# Fitting a minibinder to palmitoyl-protein hydrolase

The binder covers a largely hydrophobic surface of palmitoyl-protein hydrolase, where helices rich in methionine and leucine sit beside loops with exposed backbone. It is an 84-residue minibinder that meets this surface with two helices.

Target sequence: MAQNNSFPVKLFIYDLSGGMARQLSPVMLGRQLDGIWHTGVVVHGKEFFFGGAGINNCLPCGTILGQPNSIVDLGYTEVNEDLFQEYLDSLAESEYRGDTYNMFEHNCNTFSNDVVQFLTGKKIPSYITDLPSEILSTPFGQAIRPLLDSMAVNPGGNITGQR

Starting binder: QSPEERRERLAALIAAYNALNRFLEVLAERIEEVESGDDDDDDAARRRRARRRRLYEFLYDFIAQIRARALALMEAAVEEEARQ

Predicted starting complex, target first:
């Protein structure tokens, strides 16, 4: 058996606004946006994401966001599930505790970008990581930023638990 | 912070509050459309409709929290201006 240590890595991309950003951003921001992006990293049969409750996981498409708006193939990793979990545990105890969450500076997409780099050496699409700066360049974004500093997005809730 | 800077900050906050209200109005309309629509009755269609409703309700609650914070700051700013 050769080459059984290679695992596919995908990025699932979701529009948190459900299409509202595309419809309303020109009026609200004076700038056209195509979505408000959330991402999950799919590897080892699970979807991993970061929110206000910290690092979490579910079965793919297991959050309230349902099906992703798009999927990006990020290639393969040689990082097995045990090593990946050790890596995630390290992040969860340090820079990705839930209380470090910030919608503009340290969010689900920051997490996905770091994880994808660890697994594959690649970055996630830049239109996703550029979104905070695009919003903050507008008067609306500047006005709401202080209102959002203590708020967090948790689209999954406790979805890995049985109800 | 000068009186001019306070007024500019308040005006931006009022504009943001009004934009948030418009966002919530559109969301309320979308929630009503999901609830009143007649889909075919297969289980997949019902699950998709329920998930979409939950997403819009989640977003509505989130935006409403931002609006509440904006309103509180607007009220505080108006009260401070009246004391000056």
């Amino acid at each position: 058996m050769a080459q059984n240590n290679s695992f596919p890595v995908k990025l699932f991309i979701y529009d948190l606004s459900g299409g509202m950003a595309r419809q309303l951003s020109p009026v609200m921001l004076g700038r056209q946006l195509d979505g408000i992006w959330h991402t999950g990293v799919v590897v080892h049969g699970k979807e991993f994401f970061f929110g206000g409750a910290g690092i979490n996981n579910c079965l793919p498409c297991g959050t309230i966001l349902g099906q992703p708006n798009s999927i990006v193939d990020l290639g393969y990793t040689e990082v097995n599930e045990d090593l990946f979990q050790e890596y995630l545990d390290s992040l969860a105890e340090s820079e990705y505790r839930g209380d470090t969450y910030n919608m503009f500076e340290h969010n689900c997409n920051t997490f996905s970008n770091d994880v994808v780099q660890f697994l594959t050496g690649k970055k996630i699409p830049s239109y996703i990581t550029d979104l905070p700066s695009e919003i903050l360049s507008t008067p609306f974004g500047q006005a709401i930023r202080p209102l959002l500093d203590s708020m967090a997005v948790n689209p999954g809730g406790n979805i890995t638990g049985q109800r | 912070q000068s009186p001019e800077e306070r007024r500019e900050r308040l005006a931006a906050l009022i504009a943001a509050y009004n934009a948030l209200n418009r966002f919530l109005e559109v969301l309320a309309e979308r929630i009503e459309e999901v609830e009143s629509g007649d889909d075919d009755d297969d289980d997949a269609a019902r699950r998709r409709r329920a998930r979409r409703r939950r997403l819009y309700e989640f977003l509505y609650d989130f935006i409403a929290q931002i609006r509440a914070r904006a309103l509180a700051l607007m009220e505080a700013a108006v009260e401070e201006e009246a004391r000056q």

All structures here are computed, and each reported effect rests on a model's assessment of the interface rather than on a measurement. Every round edits the best design so far, called the baseline, and is compared with it.

## Round 1: R30→N/F62→K

Binder R30, in helix 1, hydrogen-bonds to target Q23 and the G18 backbone and rests on M20. Binder F62, in helix 2, lies against target M103, M151 and V153. What is the predicted effect of R30→N/F62→K on binding?

Result: Decline, and a large one. Both new side chains only graze the target, and R30's hydrogen bonds disappear. Asparagine is probably too short and lysine poorly suited to a greasy patch, though their effects cannot be separated. The baseline stays.

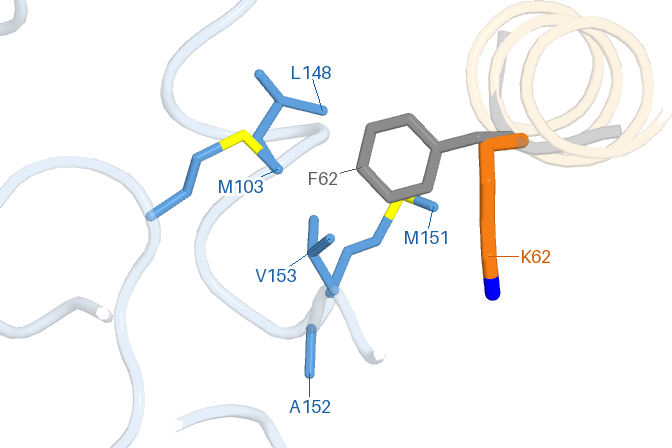
F62→K near target M103, M151 and V153, with the old side chain gray, the new one orange and target residues blue. Here and below, any dashes link polar atoms that lie close in one sampled model; the text goes by what most predictions agree on, which may be fewer bonds.

## Round 2: I66→S

Binder I66, in helix 2, nestles among target L147, L148 and M151. Is predicted binding preserved with I66→S?

Result: No, it is greatly reduced. Serine hardly reaches those three residues, and binder V26 and R30 each lose a contact. A small polar group likely leaves this hydrophobic hollow underfilled. The baseline keeps isoleucine.

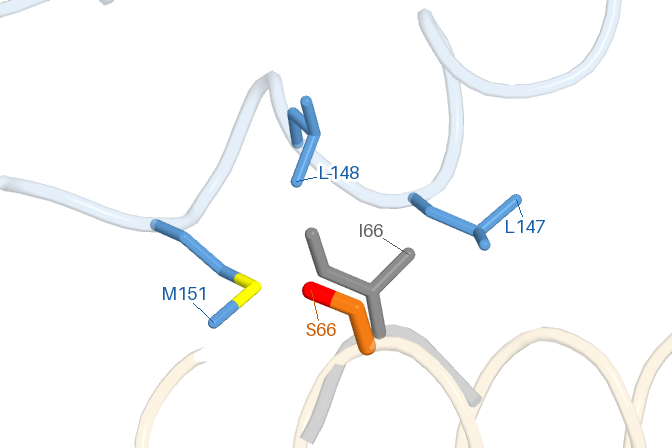
I66→S beside target L147, L148 and M151.

## Round 3: A16→Y/F23→L

In helix 1, binder A16 touches target F140, while binder F23 spans target M20, L24 and M28. Does A16→Y/F23→L make the modelled binder stickier?

Result: No, far less sticky. The model cannot place this binder with confidence, so there are no new contacts to interpret. Tyrosine may crowd F140, or leucine may cover too little of the target helix. Neither edit is kept.

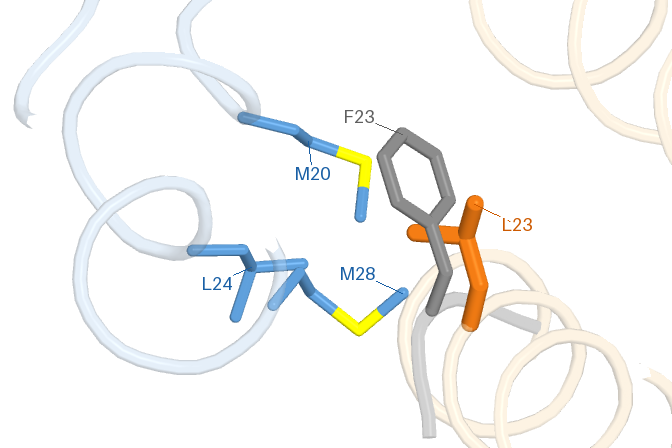
F23→L with target M20, L24 and M28.

## Round 4: R51→V

Binder R51, in helix 2, leans on G66 in a target loop. What verdict would you give R51→V?

Result: Neutral; predicted binding is flat. Valine merely brushes target I64, L65 and G66, and binder F58 loses touch with target N154. The arginine apparently contributes little, and the baseline is unchanged.

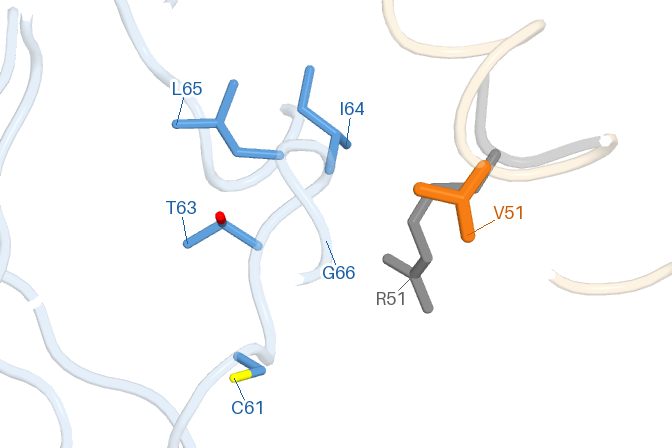
R51→V by target I64, L65 and G66.

## Round 5: F58→W/Q65→E

In helix 2, binder F58 contacts target I64, V153 and N154, and binder Q65 contacts target M151. With F58→W/Q65→E, is modelled binding tightened or loosened?

Result: Tightened, by the look of it. W58 keeps target I64 and V153 and trades N154 for L16, while E65 still meets M151. The larger ring plausibly bridges the hydrophobic loop residues better, but the new charge could also matter. The pair becomes the baseline.

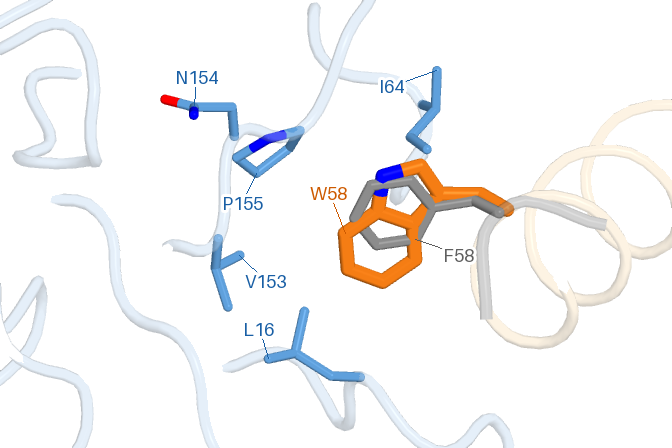
F58→W among target L16, I64, V153 and N154.

## Round 6: A19→G/V26→A

In helix 1, binder A19 touches target M28 and F140, and binder V26 touches target M20 and L24. Following A19→G/V26→A, how does the binder compare with the baseline?

Result: It is predicted to bind comparably. G19 only skims target M28, and A26 retains just M20. The lost contacts seem dispensable, perhaps because binder F23 still covers that helix. The baseline stays.

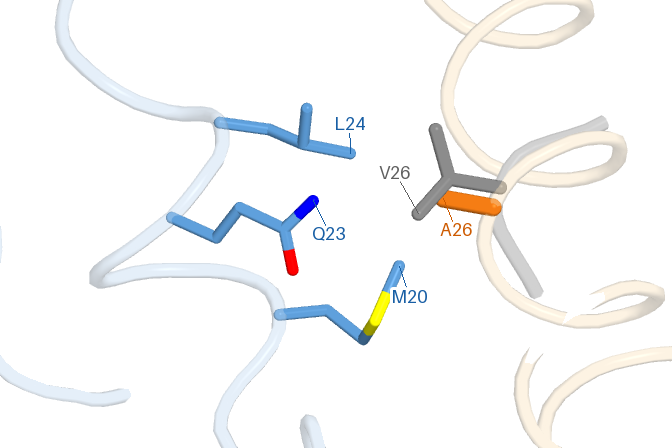
V26→A near target M20, Q23 and L24.

## Round 7: R51→Y

Binder R51 still rests against target G66. Which word describes the predicted effect of R51→Y on binding?

Result: None. Tyrosine makes the same contact with G66, suggesting that a ring finds nothing extra to grip on this loop. The baseline keeps arginine.

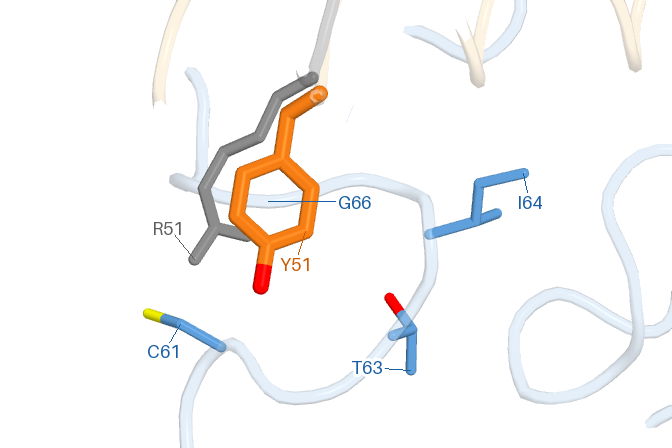
R51→Y next to target C61, T63, I64 and G66.

## Round 8: L13→F/E65→L

Binder L13, in helix 1, barely reaches target A143, and binder E65 lies on target M151. Does predicted binding survive L13→F/E65→L?

Result: No, it falls sharply. F13 now presses on target A143 and L65 still meets M151, but binder L20 loses target F140. The ring may nudge helix 1 out of place, or position 65 may prefer a polar side chain; the contacts do not settle it. Both edits are dropped.

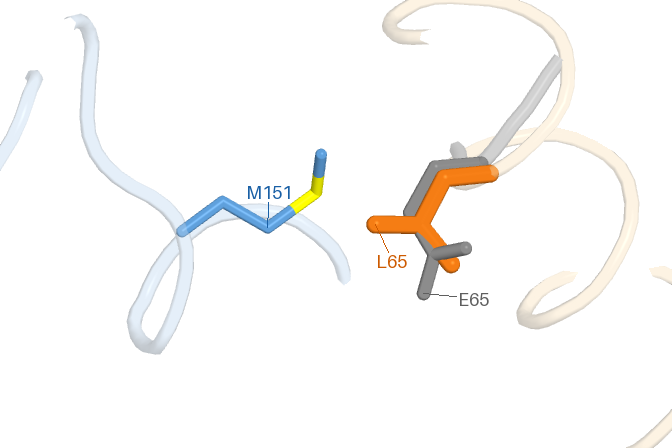
E65→L beside target M151.

## Round 9: I66→V

Binder I66 sits against target L147, L148 and M151. Is the binder expected to be stickier with I66→V?

Result: No, about equally sticky. Valine holds all three contacts, while binder F62 gains target L148 and loses V153. Unlike serine, valine probably supplies enough nonpolar surface for this hollow. The baseline is unchanged.

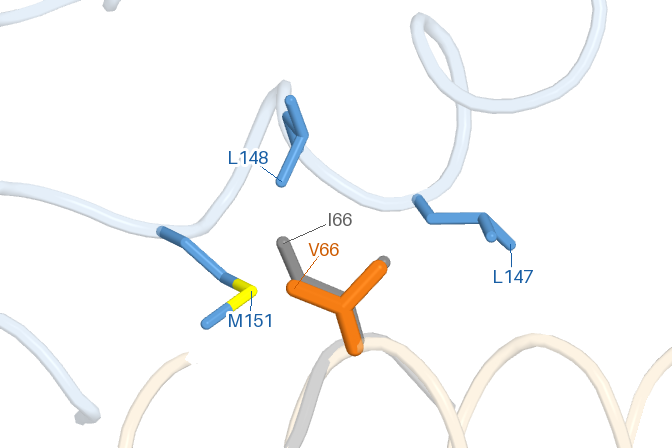
I66→V against target L147, L148 and M151.

## Round 10: L55→H

Binder L55, in helix 2, makes only glancing contact with target D15, L16, G18 and L65. What is your verdict on L55→H?

Result: Favourable; predicted binding goes up. Histidine hydrogen-bonds to the backbone of target L16 and settles against target L65. Its ring can both pack and bond to exposed backbone, which likely explains its advantage over leucine. H55 joins the baseline.

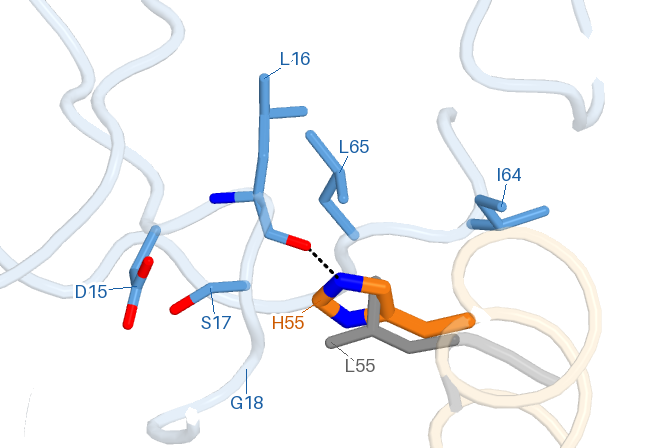
L55→H among target D15, L16, G18 and L65.

## Round 11: P3→A

Binder P3, near the start of helix 1, has no consistent contact with the target. Does P3→A tighten or loosen modelled binding?

Result: Seemingly neither. Alanine also stays clear of the target, so the interface presumably feels little change. The baseline keeps proline.

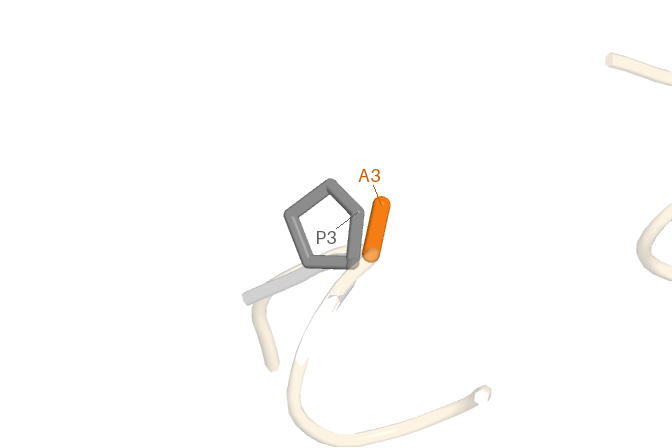
P3→A, with no target residue close enough to be drawn.

## Round 12: L59→F

Binder L59, in helix 2, rests on target S17. How does L59→F compare with the baseline?

Result: It is predicted to bind worse. Phenylalanine keeps target S17 and adds L16, so the contacts alone do not explain the decline. A rigid ring may fit awkwardly against this loop. The baseline keeps leucine.

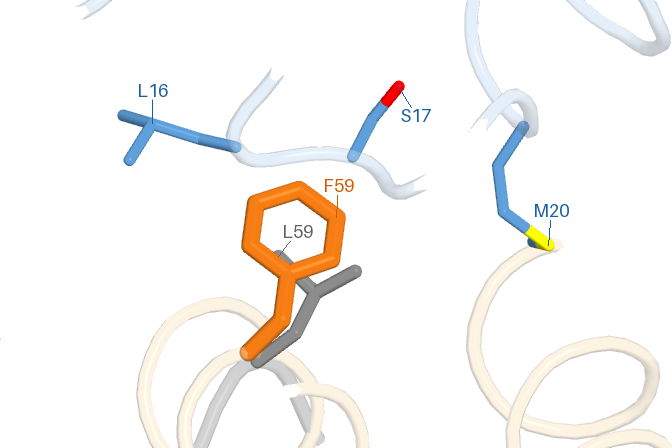
L59→F near target L16, S17 and M20.

## Round 13: R30→F/A70→V

Binder R30 bonds to target Q23 and the G18 backbone while lying on M20. Binder A70, in helix 2, grazes target L147. What verdict sums up the predicted effect of R30→F/A70→V?

Result: Decline. F30 keeps target M20 but cannot make either hydrogen bond, and V70 now contacts L147. Losing those bonds is a plausible cause, as in round 1, but both rounds carry a second edit. The baseline stays.

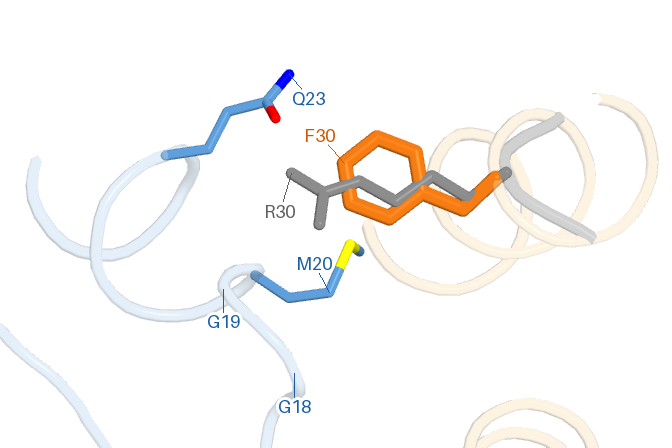
R30→F by target G18, M20 and Q23.

## Round 14: A16→V/I66→L

Binder A16 touches target F140, and in the current baseline binder I66 contacts target L148 and M151. Is predicted binding preserved with A16→V/I66→L?

Result: Yes, essentially preserved. V16 adds target A143 and I144, L66 adds I144 and L147, and binder F62 swaps target V153 for L148. However, binder L20 loses target F140, and binder R69 loses its bond to the target L147 backbone. Gains and losses may cancel, and neither edit is kept.

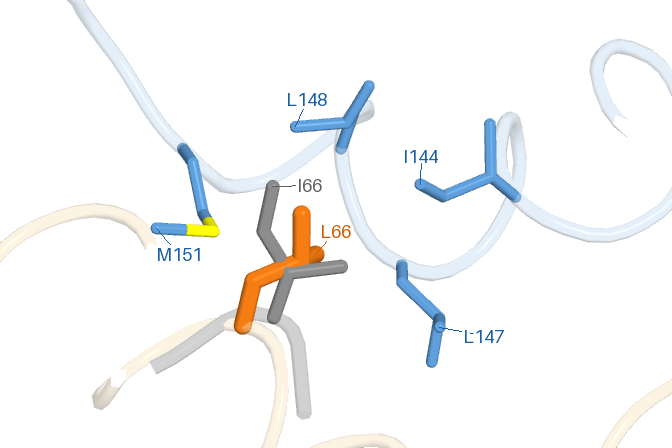
I66→L among target I144, L147, L148 and M151.

## Round 15: R51→Q

In the current baseline, binder R51 hydrogen-bonds to the backbone of target C61 and touches I64 and G66. Does R51→Q make the modelled binder stickier?

Result: No, about as sticky as before. Glutamine keeps both packing contacts and bonds to the target I64 backbone instead. Like valine and tyrosine, it suggests a permissive position. The baseline stays.

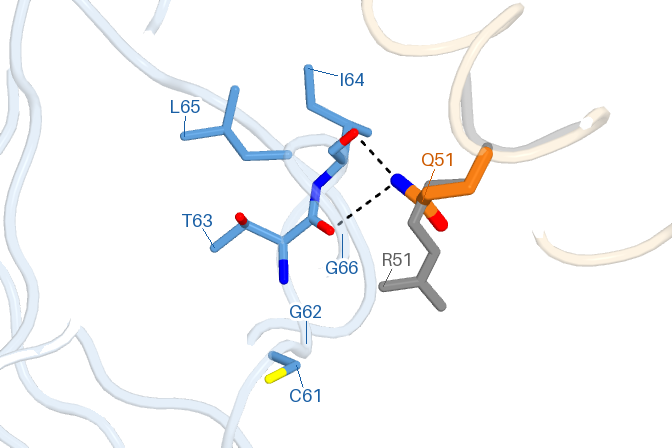
R51→Q alongside target C61, I64 and G66.

## The final design

The best design carries F58→W/Q65→E from round 5 and L55→H from round 10. It is predicted to bind far better than the starting binder, with a confidently modelled interface.

Final binder: QSPEERRERLAALIAAYNALNRFLEVLAERIEEVESGDDDDDDAARRRRARRRRHYEWLYDFIAEIRARALALMEAAVEEEARQ

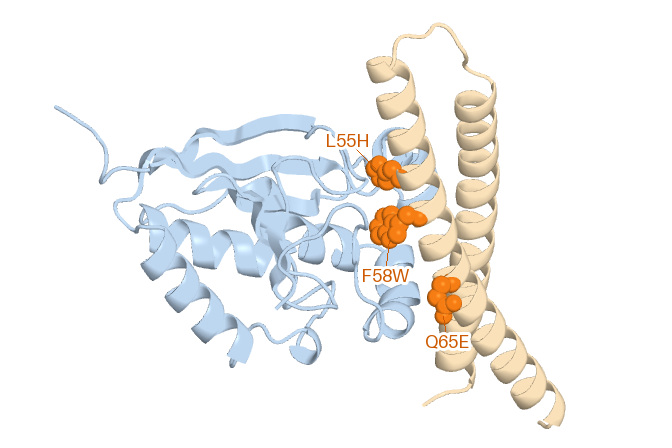
The whole final complex, with the target pale blue, the binder pale orange and the side chains that differ from the start as orange spheres.

## What this target wants

The predictions favor a hydrophobic centre bordered by hydrogen bonds. Binder position 66 needs a nonpolar side chain against target L148 and M151: isoleucine or valine serves, as does leucine alongside V16, whereas serine does not. Binder F23 covers target M20, L24 and M28, and binder F62 covers target M103, M151 and V153. Both rings look worth keeping, although each was only replaced as part of a pair.

Along the target's loops, the predictions favor histidine at binder position 55, bonding to the target L16 backbone, and tryptophan at 58 together with glutamate at 65. Long polar side chains appear to suit the borders: binder R30 bonds to target G18 and Q23, and binder R69, never edited, to target L147 and S150.

Binder positions 3, 19, 26 and 51 tolerate the edits tried. The predictions argue against phenylalanine at 59 and against the pairs R30→N/F62→K, R30→F/A70→V, A16→Y/F23→L and L13→F/E65→L. Extra bulk or extra contacts alone do not ensure better predicted binding; each side chain has to suit the shape and chemistry of the patch it faces.